# Designing a minibinder against a bacterial toxin

Target, a bacterial toxin: MNFEYDENKSQFNKAKHGIDFEEAQKLFFDCDGAVYPTQYTDEERLFATGLIDAKLYTAIITLRGDKVKIISIHRARKQEIELHERLKDANDKSK

Starting binder: GLKEILENLPKVKDEVVRMALRIFTQAALQGKSDIELYFLGAAMYDTGVMDEKQMYKVLKVIKKYDPKFYKIMKKNFEEIMAN

The two are predicted to dock like this:
Amino acid sequence: MNFEYDENKSQFNKAKHGIDFEEAQKLFFDCDGAVYPTQYTDEERLFATGLIDAKLYTAIITLRGDKVKIISIHRARKQEIELHERLKDANDKSK
Amino acid sequence: GLKEILENLPKVKDEVVRMALRIFTQAALQGKSDIELYFLGAAMYDTGVMDEKQMYKVLKVIKKYDPKFYKIMKKNFEEIMAN
Repeated sequence: MNFEYDENKSQFNKAKHGIDFEEAQKLFFDCDGAVYPTQYTDEERLFATGLIDAKLYTAIITLRGDKVKIISIHRARKQEIELHERLKDANDKSK
Repeated sequence: GLKEILENLPKVKDEVVRMALRIFTQAALQGKSDIELYFLGAAMYDTGVMDEKQMYKVLKVIKKYDPKFYKIMKKNFEEIMAN
């Protein structure tokens, strides 16, 4: 999995949320992670939720070919946690 | 109602606020759920497209024309901005 990101945005995210985009990549190693798409422009945005050091985070990404562009990351909010659990339960039941 | 928001968009001078009002109102007219509306708002805020002042301006317009839609969007925006 290949990542790209704007270094200035990564530094801003570290200052605002306590996590940079290099550390954010750990989210994508969580096998129980979930993805929810949204789109308000021509380019689809994905909300990816997963654990980093036992804490649930939400990353906002877009897919560019075989690369994942990281746009933002923060600690998962209440509605994001709730959606994560619903998507996780739905995947388990489909097995 | 929701159509009144769209009819009054030309009166909204802030381009980001006008865009956001169009997107949220069209999504609501299409029957998008509260959580779908939440993630549309979160996407705009978390990526830096819309700031807190603009979010309050959006809520002010919605409140004027549709109190039910206002309650949904106020709850969503307050959660997004609290983090």

All structures and binding effects here are computed predictions, not measurements.

## 1. Mutant A43D

Is binding impaired by A43D?

Result: Not at all; predicted binding is greatly enhanced. Ala43, on binder helix 3, rests against target Tyr40 and Phe47. Aspartate keeps both contacts, reaches target Thr38 and forms a salt bridge with Arg45. That charge pairing probably drives the gain. Meanwhile, target Tyr40 loses a hydrogen bond from binder Thr47 but gains contact with binder Met19. This mutant becomes the working design.

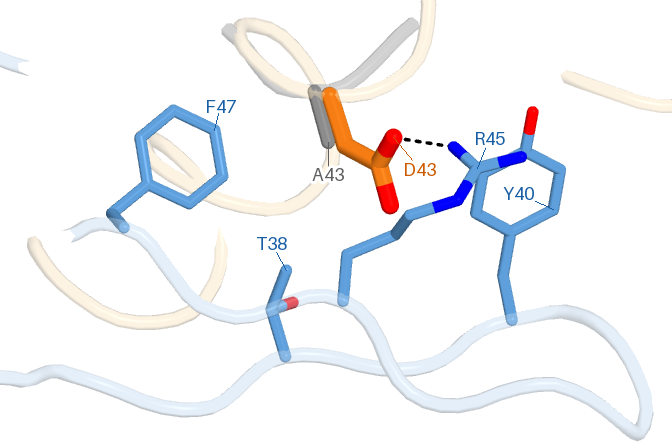
A43D, with the old side chain gray, the new one orange, and target Thr38, Tyr40, Arg45 and Phe47 blue. Each close-up shows one of several predicted models, with close polar atoms joined by dashes; the text follows the consensus of the predictions, so the two can differ.

## 2. Mutant I23V/I35L

Would I23V/I35L strengthen the binder's grip?

Result: Yes, it strengthens predicted binding. On helix 2, the smaller Val23 still touches target Tyr40. On helix 3, Leu35 meets target Leu83, whereas isoleucine lay against Gln79. Pairing two leucines may bury nonpolar surface better, but neither replacement is tested alone. Both are carried forward.

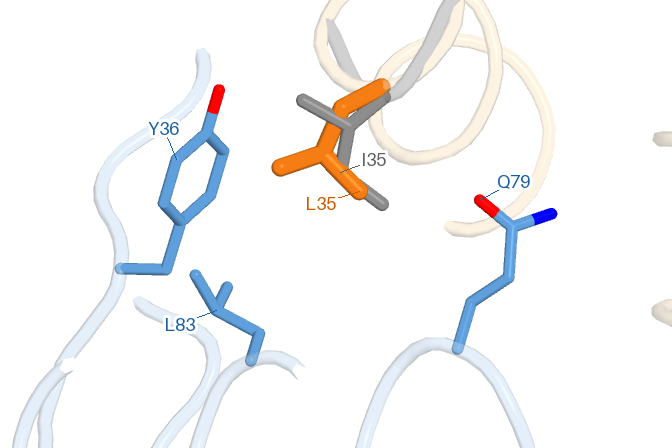
I35L with target Tyr36, Gln79 and Leu83.

## 3. Mutant G41A/D51N

In which direction does G41A/D51N shift affinity?

Result: Upward; predicted affinity rises. Neither position 41 in helix 3 nor position 51 in a loop steadily touches the target, before or after. Binder Tyr45 gains a hydrogen bond to target Lys16, but the contacts leave the cause unclear. Alanine may steady the helix better than glycine. Both replacements join the working design.

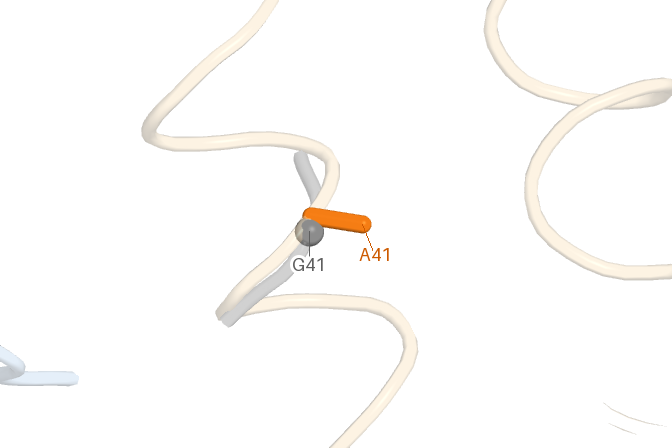
G41A, with no target residue near enough to draw.

## 4. Mutant E79Q

Is the E79Q mutant a stronger binder than the working design?

Result: No, it is predicted to be weaker. Glu79, on binder helix 5, lies against target Arg77, Lys78 and Gln79, hydrogen bonding to the backbone of the last two. Glutamine holds only target Gln79 and loses the backbone bonds, perhaps because a neutral amide is a poorer acceptor. Binder Asn76 and Tyr45 also lose hydrogen bonds. Glutamate stays.

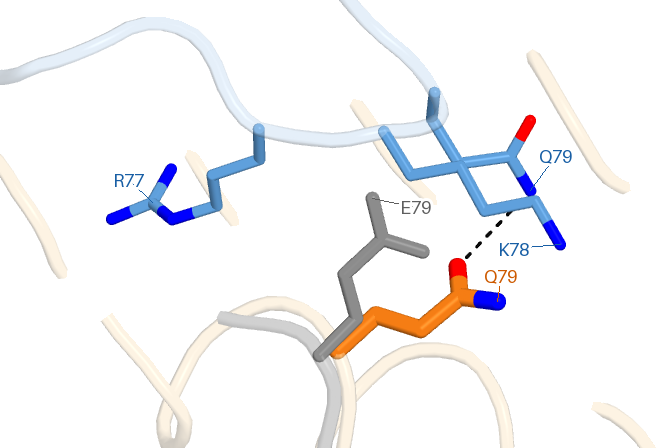
E79Q with target Arg77, Lys78 and Gln79.

## 5. Mutant F39I/Y45R

Is there any binding penalty from F39I/Y45R?

Result: None is predicted, and no bonus either. On helix 3, Ile39 keeps target Tyr36 and Phe47, trading Glu80 and Leu83 for Thr38. Binder Arg45 gives up tyrosine's hydrogen bond and brings positive charge near target Lys16 and Arg77. The contacts do not explain why these apparent drawbacks are tolerated. Neither replacement is kept.

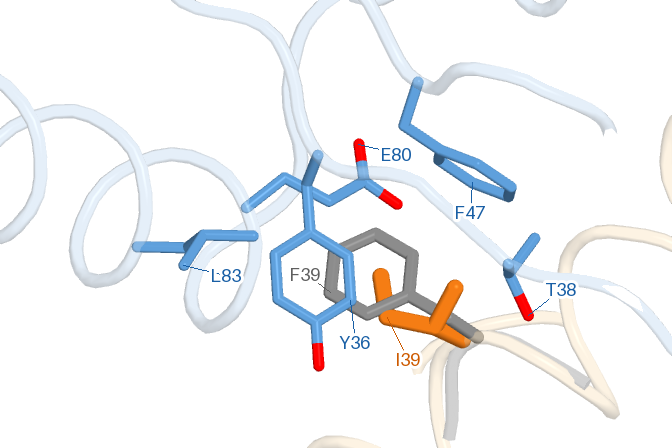
F39I with target Tyr36, Thr38, Phe47, Glu80 and Leu83.

## 6. Mutant E79R

Is E79R a favorable change for binding?

Result: No, it is predicted to be unfavorable. Arginine loses glutamate's bonds to the target backbone and sits near target Lys78, where like charges probably repel. The hydrogen bonds from binder Asn76 and Tyr45 again disappear. The working design is unchanged.

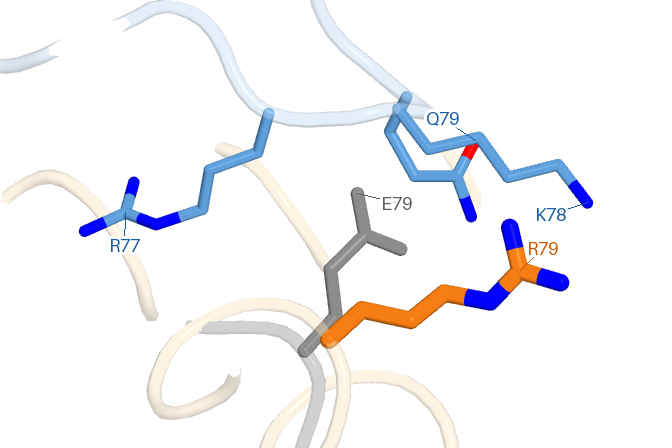
E79R with target Arg77, Lys78 and Gln79.

## 7. Mutant Y45F

Is binding impaired by Y45F?

Result: No, predicted binding is about the same. Removing the hydroxyl from this helix 3 residue removes its hydrogen bond to target Lys16, which the ring now only grazes. That bond therefore seems to contribute little. The working design retains tyrosine.

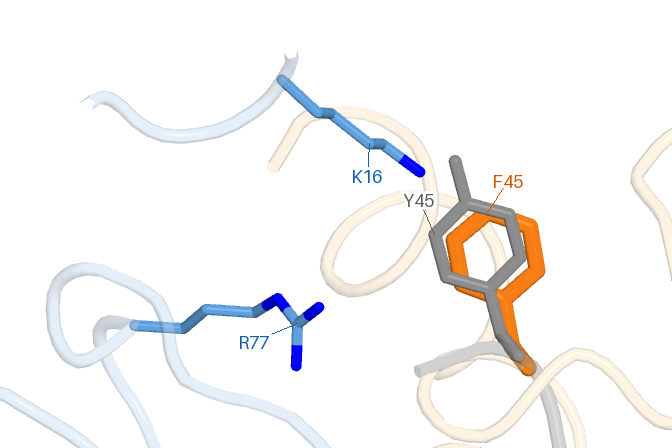
Y45F with target Lys16 and Arg77.

## 8. Mutant E36Y

Would E36Y tighten the binder's hold?

Result: No, it greatly weakens the predicted hold. Binder Glu36, on helix 3, hardly reaches target Tyr36. The new tyrosine lies against target Tyr36 and Thr38 and adds hydrogen bonds to Tyr36 and Gln39. However, binder Asp43 leaves target Thr38, and binder Asp46 leaves target Ile60, suggesting that the bulky ring unseats the helix. It is discarded.

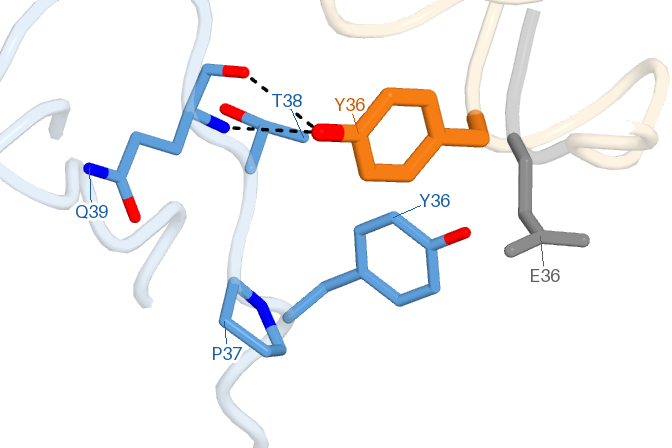
E36Y with target Tyr36, Pro37, Thr38 and Gln39.

## 9. Mutant Y38M

Which way does Y38M move affinity?

Result: Downward; predicted affinity drops sharply. Tyr38, on binder helix 3, leans on target Gln79 and Glu80 and hydrogen bonds to the latter. Methionine has neither ring nor hydroxyl, which may explain the loss, although the mutant cannot be placed reliably on the target. Tyrosine stays.

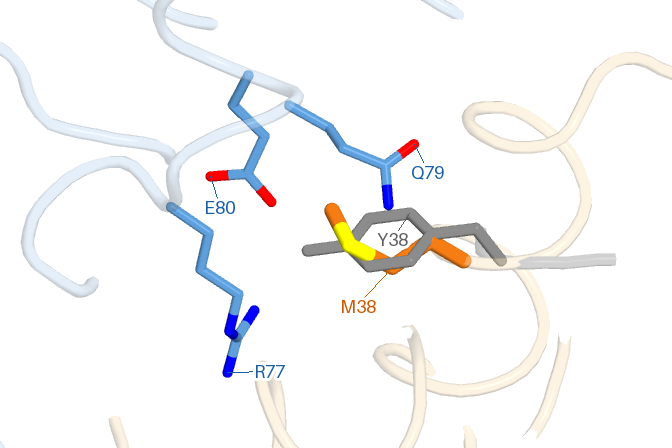
Y38M with target Arg77, Gln79 and Glu80.

## 10. Mutant F39M/D46I

Does F39M/D46I bind more strongly than the working design?

Result: No, its modelled binding is far weaker. Binder Met39 keeps target Tyr36, Phe47 and Leu83 but loses Glu80. Further along helix 3, Ile46 still touches target Ile60 but lacks aspartate's salt bridge to Arg77 and backbone hydrogen bond to Ser72. Losing the charge is a plausible cause, though the two effects cannot be separated. Both replacements are dropped.

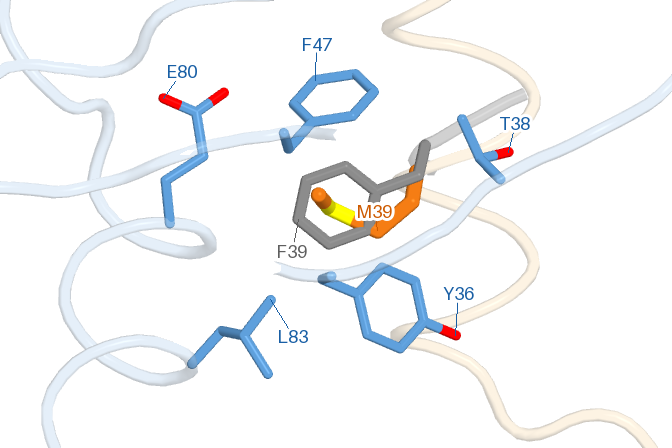
F39M with target Tyr36, Phe47, Glu80 and Leu83.

## 11. Mutant V23Y/I80D

Does V23Y/I80D carry a binding penalty?

Result: Yes, a large predicted penalty. Binder Tyr23 loses valine's contact with target Tyr40, and binder Met19 comes away too. On helix 5, Asp80 keeps the backbone hydrogen bond to target Arg77 but loses isoleucine's packing without gaining a salt bridge. Poorer nonpolar contact at either site could be responsible. Neither is kept.

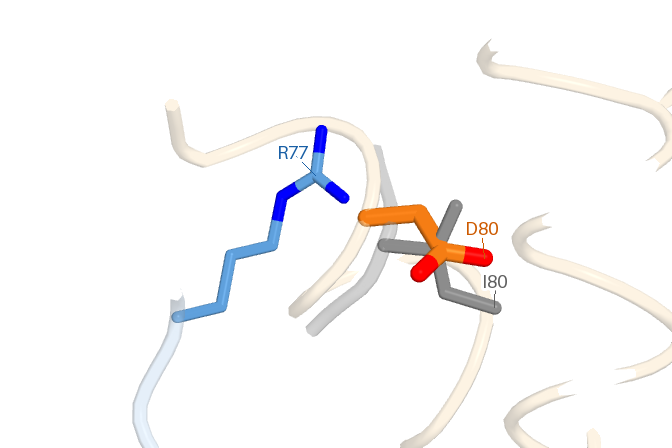
I80D with target Arg77.

## 12. Mutant F39W

Would F39W be favorable for binding?

Result: No, it is predicted to be very unfavorable. Tryptophan keeps all of phenylalanine's partners and adds target Thr58, yet binder Asp43 loses target Thr38. The larger ring may wedge helix 3 out of position. Phenylalanine stays.

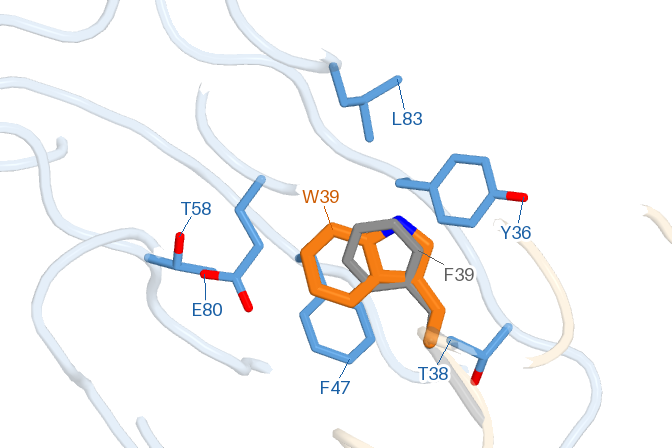
F39W with target Tyr36, Phe47, Thr58, Glu80 and Leu83.

## 13. Mutant D43F

Does D43F impair binding?

Result: Yes, predicted binding is severely impaired. Phenylalanine cannot form aspartate's salt bridge with target Arg45 and may crowd target Tyr40 and Phe47. No trustworthy arrangement of the complex emerges, so the new contacts are unknown. Aspartate stays.

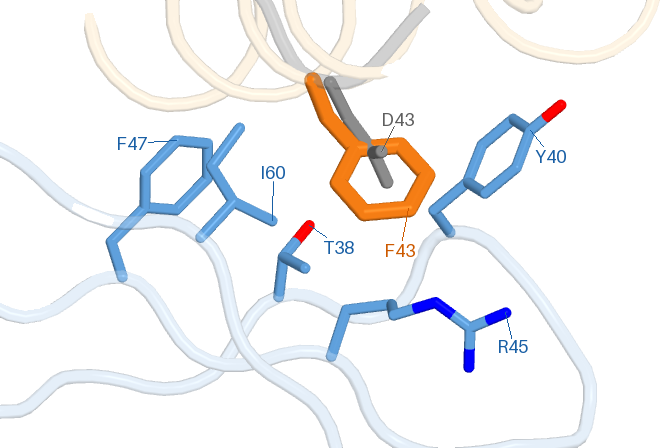
D43F with target Thr38, Tyr40, Arg45, Phe47 and Ile60.

## 14. Mutant V49I

Would V49I strengthen the grip on the target?

Result: No, it weakens the computed grip. In this binder loop, valine and isoleucine alike only brush target Tyr40, so the contacts offer no explanation. Valine stays.

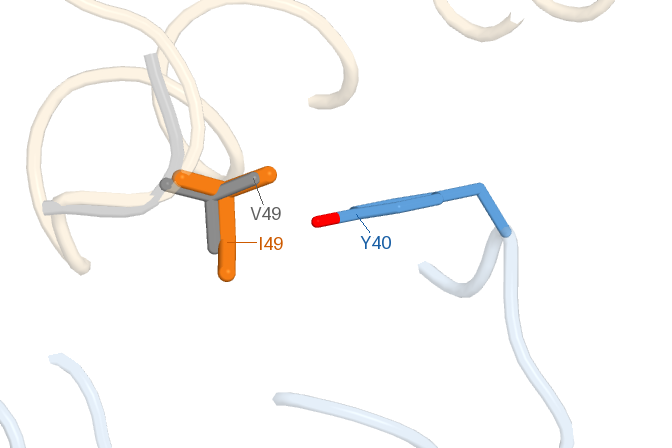
V49I with target Tyr40.

## 15. Mutant F39H

In which direction does F39H shift affinity?

Result: Downward; predicted affinity falls steeply. Histidine touches target Tyr36 and Phe47 and hydrogen bonds to the former, but loses Glu80 and Leu83. Binder Asp46 also shifts from target Ile60 toward His17 and His74. A polar ring probably suits this largely hydrophobic patch poorly. It is not kept.

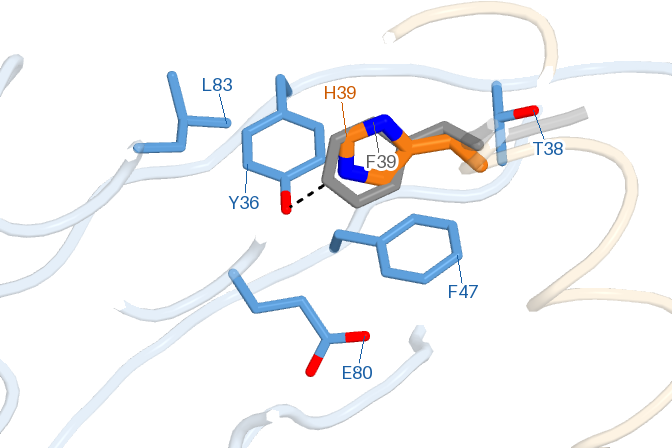
F39H with target Tyr36, Phe47, Glu80 and Leu83.

## 16. Mutant L40V/N83Q

Is L40V/N83Q a stronger binder than the working design?

Result: No, it is predicted to be far weaker. Both original residues only skim the target. Val40, on helix 3, now rests on target Tyr40, while the binder's terminal Gln83 touches target Arg77 and bonds to the Arg75 backbone. Yet binder Met19 loses target Tyr40, and binder Asp43 loses target Thr38. Valine's lower helix propensity might contribute, but neither replacement is isolated. Both are dropped.

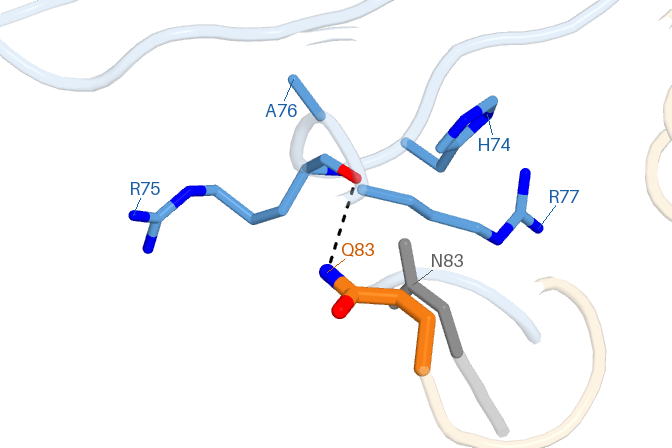
N83Q with target His74, Arg75, Ala76 and Arg77.

## 17. Mutant L40K

Is there a binding cost to L40K?

Result: Yes, a heavy one is predicted. Leucine lightly touches target Thr38, Gln39 and Tyr40. Lysine hydrogen bonds to the Gln39 backbone, but binder Asp43 again loses target Thr38. Leucine may help seat helix 3 despite its faint contacts, and it stays.

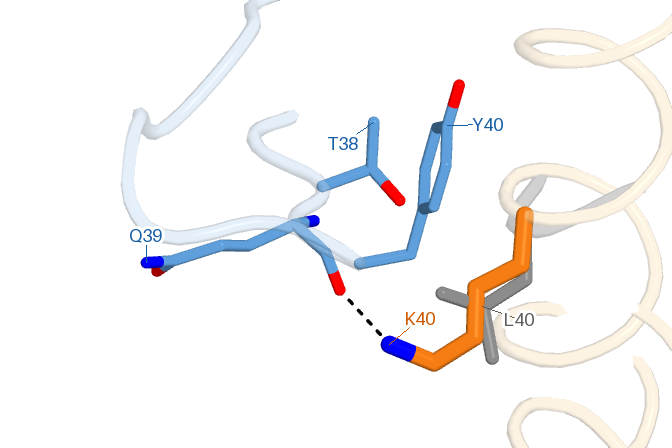
L40K with target Thr38, Gln39 and Tyr40.

## 18. Mutant F39Y/E79Q

Is F39Y/E79Q a favorable change?

Result: It is predicted to be neutral. Binder Tyr39 keeps phenylalanine's partners, while binder Gln79 loses glutamate's hydrogen bonds. Binder Leu35 gains contact with target Gln79. Since E79Q alone is unfavorable, tyrosine may compensate, although it is untested by itself. Neither replacement is adopted.

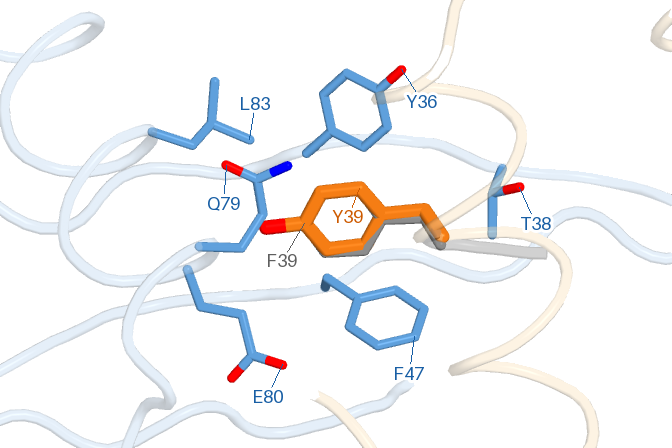
F39Y with target Tyr36, Phe47, Gln79, Glu80 and Leu83.

## What this target wants from a binder

The best design carries I23V/I35L/G41A/D51N together with A43D, and is predicted to bind far better than the starting binder.

Final binder: GLKEILENLPKVKDEVVRMALRVFTQAALQGKSDLELYFLAADMYDTGVMNEKQMYKVLKVIKKYDPKFYKIMKKNFEEIMAN

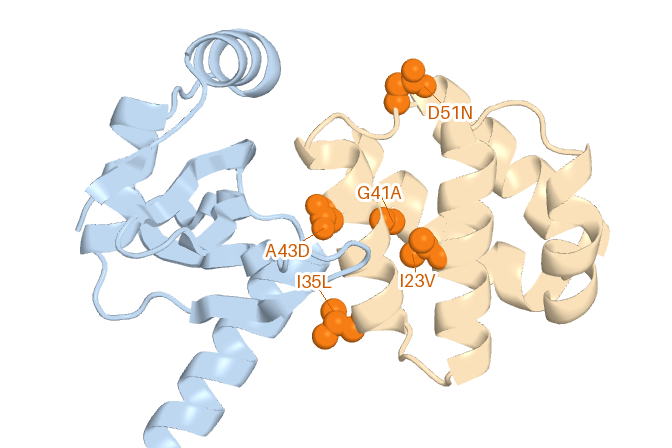
The final complex, with the target pale blue, the binder pale orange and the changed side chains as orange spheres.

The predictions favor an interface built on binder helix 3, with Asp43 and Asp46 pairing with target Arg45 and Arg77, and binder Tyr38 bonding to target Glu80. Binder position 39 suits a moderately sized hydrophobic side chain against target Tyr36 and Phe47: phenylalanine serves, and isoleucine and tyrosine are tolerated in double mutants. At the edges, the favored design sets nonpolar Met19 and Val23 against target Tyr40, and its Leu35 against target Leu83. On binder helix 5, Glu79 holds the target backbone and Ile80 lies against target Arg77.

The predictions disfavor tryptophan or histidine at binder position 39, bulky rings at 36 or 43, methionine at 38, positive charge at 40 or 79, and isoleucine at 49. Extra contacts alone are a poor guide, since several mutants gain them while disturbing the contacts of binder Asp43, and their predicted binding falls sharply.